The target is tRNA (guanine-N(7)-)-methyltransferase from Myxococcia.

Target sequence: MTNAGLAEAADGRSVLRFEEYELPPGQIDLRATLGCTAPIDLDVGFGKGRSLLEWAALGRDGTLLGVEIRRGLVERAFERLGRAGAGGVRLLRGDFRAVVPRLVPGGLVRRCYLHFPDPWWKKRHRKRQVVSAPVVAELVRLLAPGGEVCVQTDVPERAEEFRAALAGAGLQERWWSDGGPGARPFDVRSNREVRCEAAGVPVYRMTFGKPPPEAGGPQAREEGRG

Starting binder: MSDADIIPEEDVRAIRESDDLREVVRAADEVEELFFDSDPERQRAIVRAVVDRGLVERFVEVLRRYRLDRDDREAFTFFIRMAAR

All structures and binding outcomes here are computed predictions, and none has been measured.

The first mutant changes the binder's arginine 70 to isoleucine, aspartate 72 to serine and phenylalanine 78 to glutamine. Binder Arg70 hydrogen-bonds to the backbone of target Asp118 and rests on Trp120 and Arg192, Asp72 pairs with the target's own Arg70, and Phe78 covers target Arg195 and Ala198. The calculation disfavors the mutant and finds no reliable pose, plausibly because polar and nonpolar contacts are removed together.

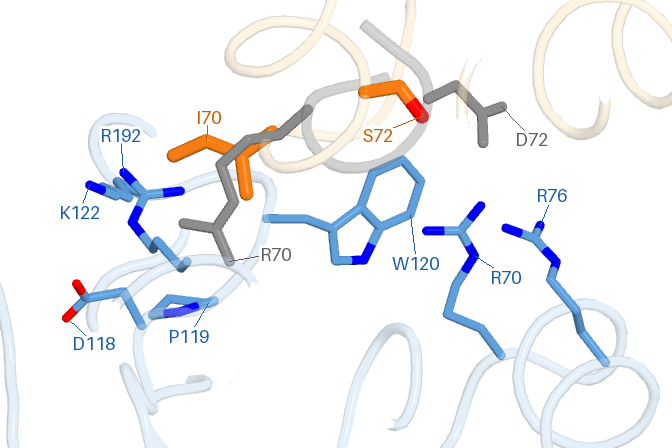
Arginine 70 to isoleucine and aspartate 72 to serine near target Arg70, Asp118 and Trp120, with old side chains gray, new ones orange and target residues blue. Throughout, dashed lines are the polar contacts of just the one model drawn; some don't hold up in repeat predictions, and the text doesn't count them.

The next changes aspartate 11 to tyrosine, away from the interface, and phenylalanine 36 to methionine, where the ring lies on target Val194, Arg195 and Ala198. It ranks better and becomes the current lead. Tyr11 makes no lasting contact, while Met36 trades Ala198 for Arg50 and Asn191, and binder Phe35 picks up Ala198. A flexible chain may fit here better than a ring.

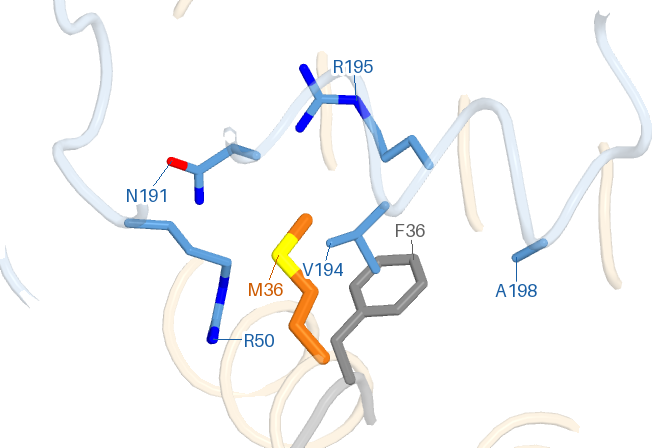
Phenylalanine 36 to methionine, with target Arg50, Asn191, Val194, Arg195 and Ala198.

Isoleucine 46 to valine, aspartate 71 to glutamate and arginine 81 to leucine follow. Ile46 has no steady partner, and Arg81 grazes target Ala199 and Val201. Asp71 pairs with target Arg70, touches Leu73 and makes a backbone hydrogen bond to Lys48. The calculation favors this mutant, making it the current lead. Glu71 loses the salt bridge and the other two add nothing, so the contacts leave the gain unexplained.

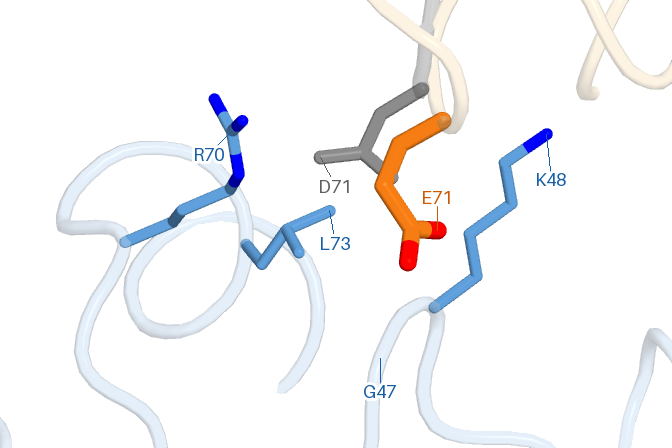
Aspartate 71 to glutamate, with target Gly47, Lys48, Arg70 and Leu73.

Another mutant combines glutamate 33 to aspartate, methionine 36 to tyrosine and methionine 82 to alanine. Glu33 bridges target Arg50 and Arg80, Met36 lies among Arg50, Asn191, Val194 and Arg195, and Met82 touches Ala198. It ranks far worse. Asp33 keeps both bridges, but Tyr36 loses Arg50 and Asn191 and Ala82 loses its contact, so poorer packing is the likelier cause.

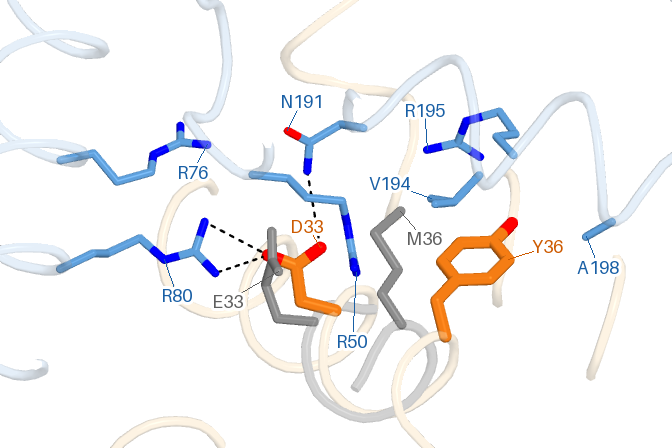
Methionine 36 to tyrosine and glutamate 33 to aspartate, near target Arg50, Arg80 and Val194.

Aspartate 37 to asparagine alters a salt bridge to target Arg50, and alanine 75 to serine alters a residue just brushing Lys48. The pair is favored and carried forward. Asn37 hydrogen-bonds to Arg50, Ser75 hydrogen-bonds to Lys48, and binder Glu71 now packs against that lysine too. Better engagement of Lys48 may outweigh the lost charge.

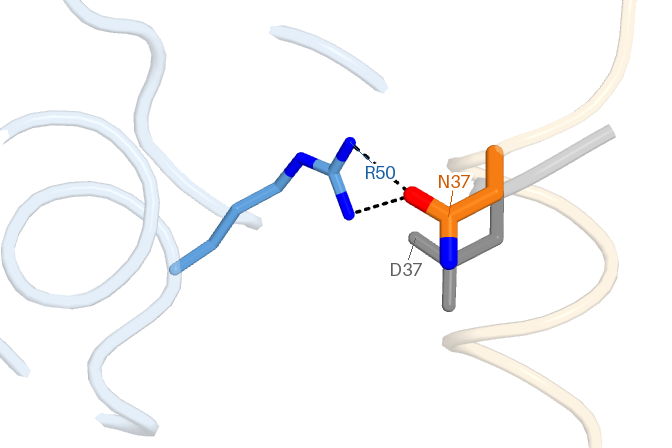
Aspartate 37 to asparagine beside target Arg50.

Next come asparagine 37 to phenylalanine and aspartate 72 to alanine, at residues that bond to target Arg50 and Arg76, respectively. This mutant ranks far below the current lead. Phe37 lies on Arg50 and Leu53, but Ala72 holds nothing, and the bonds from binder Glu33 to Arg50 and Ser75 to Lys48 disappear. The added packing apparently cannot replace these polar links.

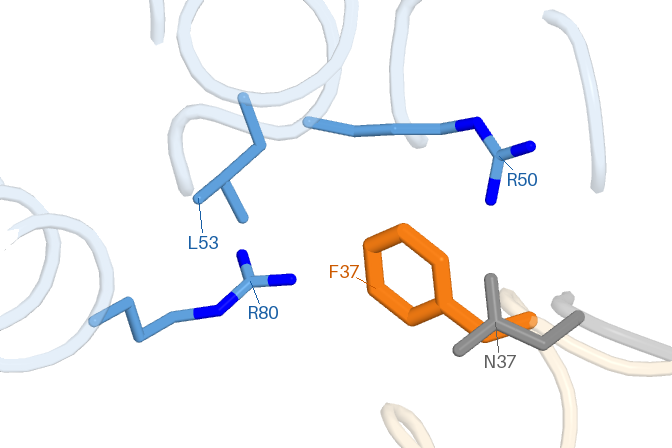
Asparagine 37 to phenylalanine, with target Arg50, Leu53 and Arg80.

Glutamate 30 to tyrosine, glutamate 32 to lysine and glutamate 74 to lysine replace three salt-bridging acids. Glu30 pairs with target Arg83, Glu32 with Lys48 and Arg195, and Glu74 with Arg192 and Arg195. The calculation strongly disfavors the mutant and cannot place it confidently. Lysines facing this positive surface probably turn attraction into repulsion.

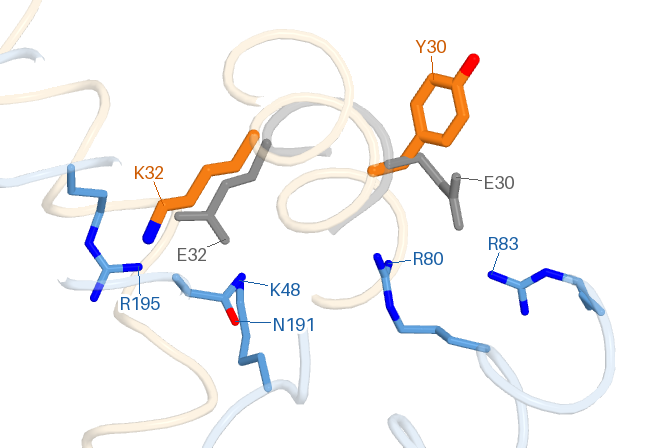
Glutamate 32 to lysine and glutamate 30 to tyrosine, overlaid on the lead's pose near target Lys48, Arg83 and Arg195.

The following mutant has glutamate 30 to serine, glutamate 33 to tyrosine and glutamate 74 to aspartate. These acids pair with target Arg83, with Arg50 and Arg80, and with Arg192 and Arg195, in that order. It ranks worse. All those bridges vanish: Ser30 only skims Arg80, Tyr33 leans on it, and Asp74 hardly reaches its arginines. Position 74 seems to need length as well as charge.

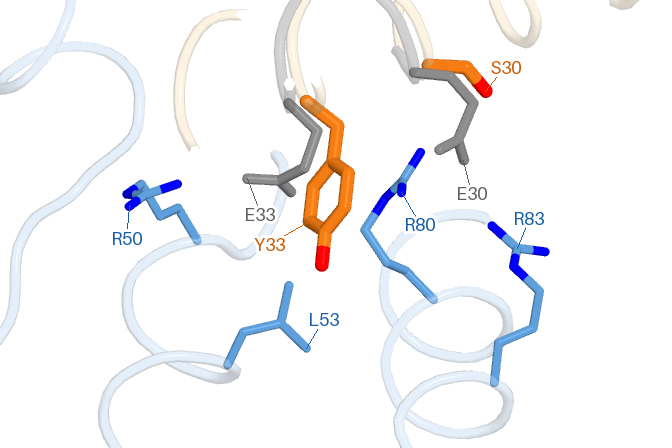
Glutamate 33 to tyrosine and glutamate 30 to serine, near target Arg50, Arg80 and Arg83.

Glutamate 32 to glutamine neutralizes the partner of target Lys48 and Arg195, while aspartate 69 to isoleucine changes a loop residue grazing Leu73 and Arg76. The result ranks much worse, with no dependable pose. Glutamine keeps glutamate's shape, which points to the missing charge, though the loop mutation may contribute.

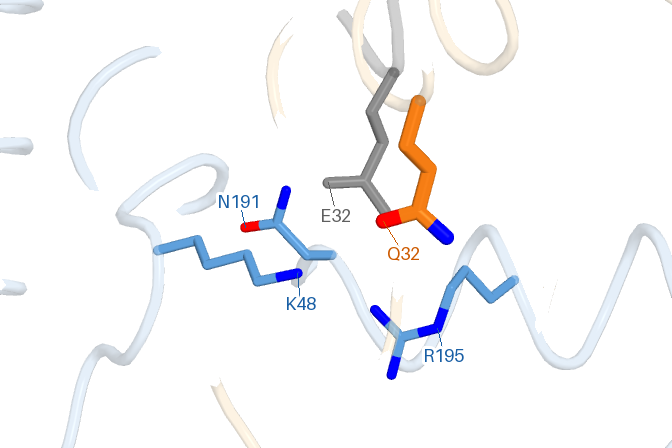
Glutamate 32 to glutamine, with target Lys48, Asn191 and Arg195.

Aspartate 29 to tyrosine, methionine 36 to tryptophan and aspartate 69 to glutamate are tried together. Asp29 bridges target Lys48 and Arg76, Met36 fills its site beside Arg50 and Val194, and Asp69 is peripheral. They are heavily disfavored, and the pose becomes uncertain. The lost bridges or the bulk of tryptophan could each be responsible.

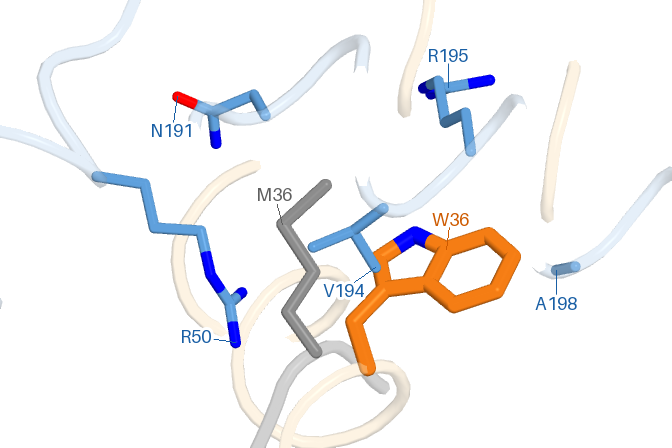
Methionine 36 to tryptophan, near target Arg50, Asn191, Val194 and Arg195.

The next mutant carries glutamate 33 to aspartate, asparagine 37 to valine and arginine 73 to phenylalanine. Glu33 pairs with target Arg50 and Arg80, Asn37 hydrogen-bonds to Arg50, and Arg73 has no steady partner. It ranks better and takes over as the current lead. Asp33 retains both bridges, Val37 makes only glancing contact, and Phe73 makes none consistently. The gain may come from a subtle reseating, since binder Val25 now meets Arg76, Phe35 meets Val194, and Met36 gains a backbone hydrogen bond with Arg189.

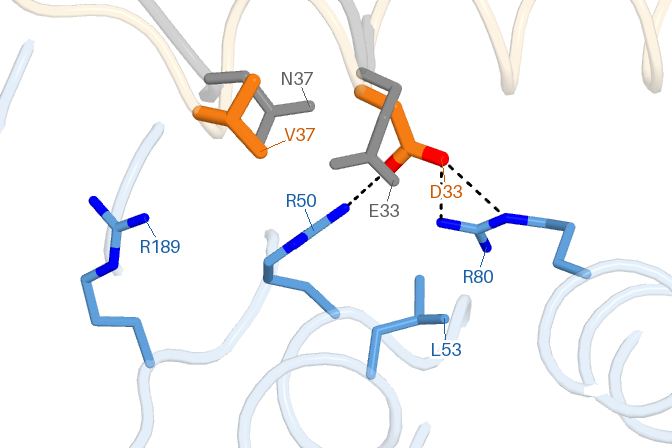
Glutamate 33 to aspartate and asparagine 37 to valine, near target Arg50, Arg80 and Arg189.

Arginine 26 to glutamate, aspartate 72 to tryptophan and serine 75 to alanine come next. Arg26 lies on target Arg76 and pairs with Glu79, Asp72 pairs with Arg76, and Ser75 bonds to Lys48. The calculation strongly disfavors them and gives no trustworthy pose. Three polar links are removed, and Glu26 would probably repel Glu79.

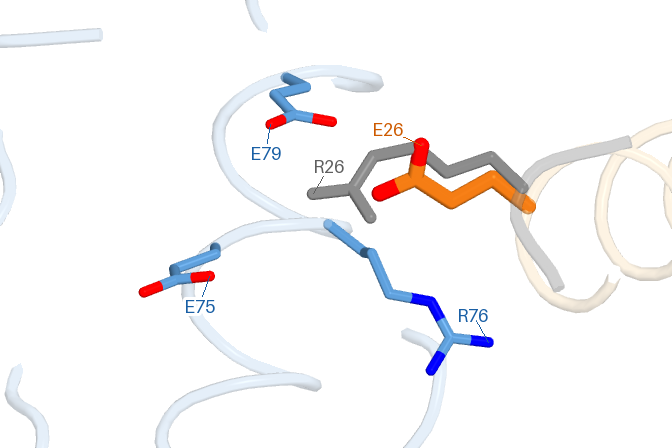
Arginine 26 to glutamate, overlaid on the lead's pose with target Glu75, Arg76 and Glu79.

Another combines glutamate 30 to tryptophan, phenylalanine 78 to aspartate and arginine 85 to aspartate. Glu30 pairs with target Arg83, Phe78 covers Arg195 and Ala198, and Arg85 hydrogen-bonds to the backbone of Ala198 and Ala199. It ranks far worse and has no clear placement. Even on a positive target, aspartate is likely a poor substitute for a packing ring or a hydrogen-bond donor.

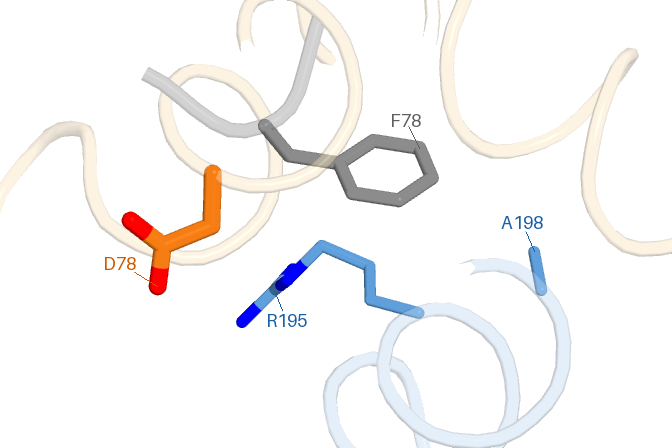
Phenylalanine 78 to aspartate, overlaid on the lead's pose with target Arg195 and Ala198.

Aspartate 5 to glycine, outside the interface, accompanies phenylalanine 35 to tyrosine and methionine 36 to phenylalanine. Phe35 sits on target Val194 and Ala198, and Met36 on Arg50, Asn191 and Val194. This mutant is strongly disfavored. Tyr35 scarcely touches Ala198, Phe36 gains Arg195 and Ala198 but loses Asn191 and the Arg189 bond, and binder Asp33 releases Arg50. A ring at 36 again appears to fit less well, although the hydroxyl at 35 may share the blame.

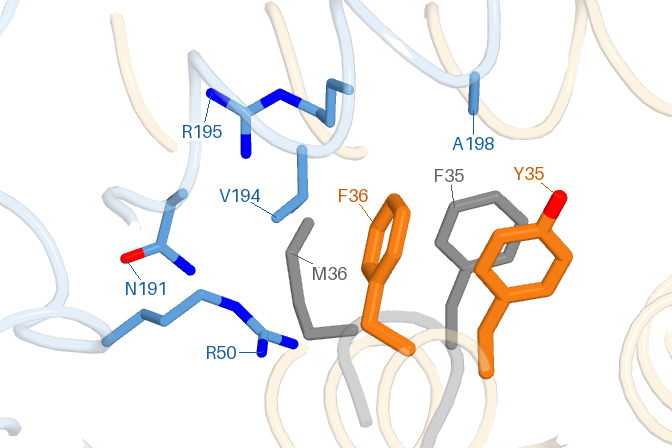
Methionine 36 to phenylalanine and phenylalanine 35 to tyrosine, near target Arg50, Val194 and Ala198.

Aspartate 33 to tyrosine and methionine 82 to aspartate replace the partner of target Arg50 and Arg80 and a residue resting on Ala198. The pair ranks much worse, without a credible pose. Tyrosine cannot form the salt bridges, and a charge probably suits the alanine poorly.

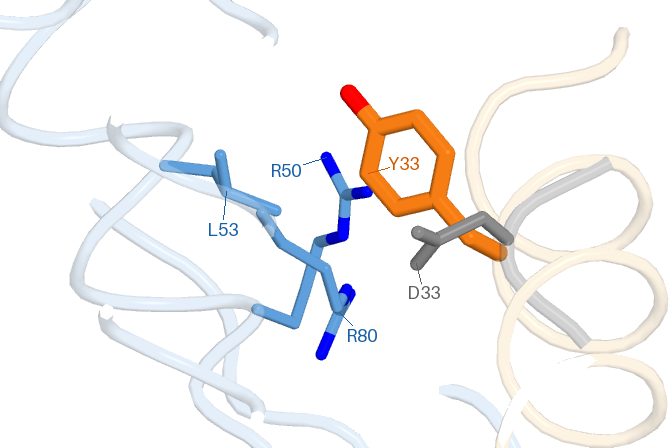
Aspartate 33 to tyrosine, overlaid on the lead's pose with target Arg50, Leu53 and Arg80.

Arginine 26 to glutamine, glutamate 32 to glutamine and aspartate 69 to histidine follow. Arg26 pairs with target Glu79, Glu32 pairs with Lys48 and Arg195, and Asp69 brushes Arg70 and Leu73. The calculation heavily disfavors the mutant and settles on no pose. This again suggests that position 32 needs its charge, though it never changes alone.

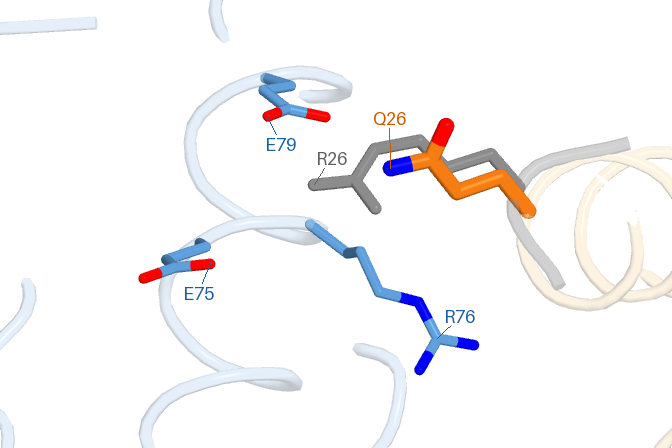
Arginine 26 to glutamine, overlaid on the lead's pose with target Glu75, Arg76 and Glu79.

A further mutant has aspartate 29 to lysine, phenylalanine 35 to serine and arginine 70 to alanine. Asp29 bridges target Lys48 and Arg76, Phe35 covers Val194 and Ala198, and binder Arg70 pairs with Asp118. It ranks far worse and cannot be placed reliably. Lys29 would face positive charges, while the two small residues likely leave their sites empty.

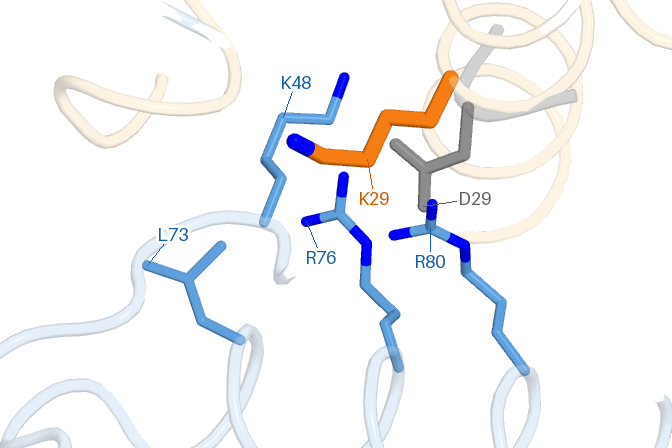
Aspartate 29 to lysine, overlaid on the lead's pose near target Lys48, Arg76 and Arg80.

The best design is the lead that introduces Asp33, Val37 and Phe73, and it also inherits Tyr11, Met36, Val46, Glu71, Ser75 and Leu81. It ranks far better than the start and has a confidently predicted interface.

Final binder: MSDADIIPEEYVRAIRESDDLREVVRAADEVEDLFMVSDPERQRAVVRAVVDRGLVERFVEVLRRYRLDREDFESFTFFILMAAR

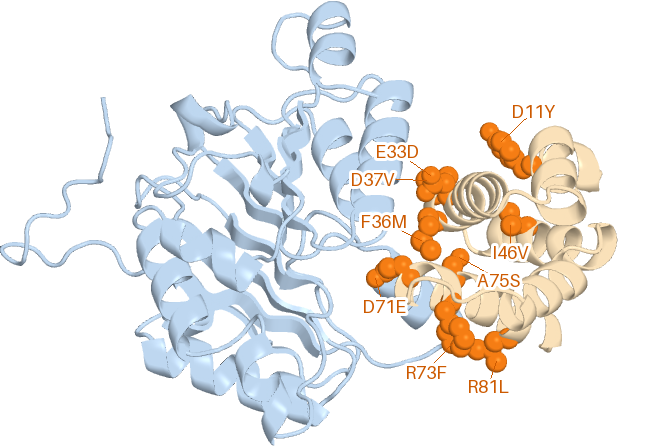
The final complex, with the target pale blue, the binder pale orange and side chains that differ from the start as orange spheres.

Because mutations come in groups, preferences at single positions remain inferences. The predictions favor acids on the binder's second and fifth helices facing the target's positive residues: Asp29 for Lys48 and Arg76, Glu30 for Arg83, Glu32 for Lys48 and Arg195, Asp33 or Glu33 for Arg50 and Arg80, Asp72 for Arg76, and the longer Glu74 for Arg192 and Arg195. Binder Ser75 adds a hydrogen bond to Lys48, while binder arginines 26, 70 and 85 suit target Glu79, Asp118 and the backbone at Ala198 and Ala199.

Around target Val194 and Ala198, the predictions favor nonpolar cover from Phe35, Phe78 and Met82, with a flexible methionine at 36. Position 37 tolerates asparagine or valine and needs no charge. They argue against rings at 36 or 37, polar or small replacements for the packing residues, and neutralizing or reversing the acids that bridge two target residues.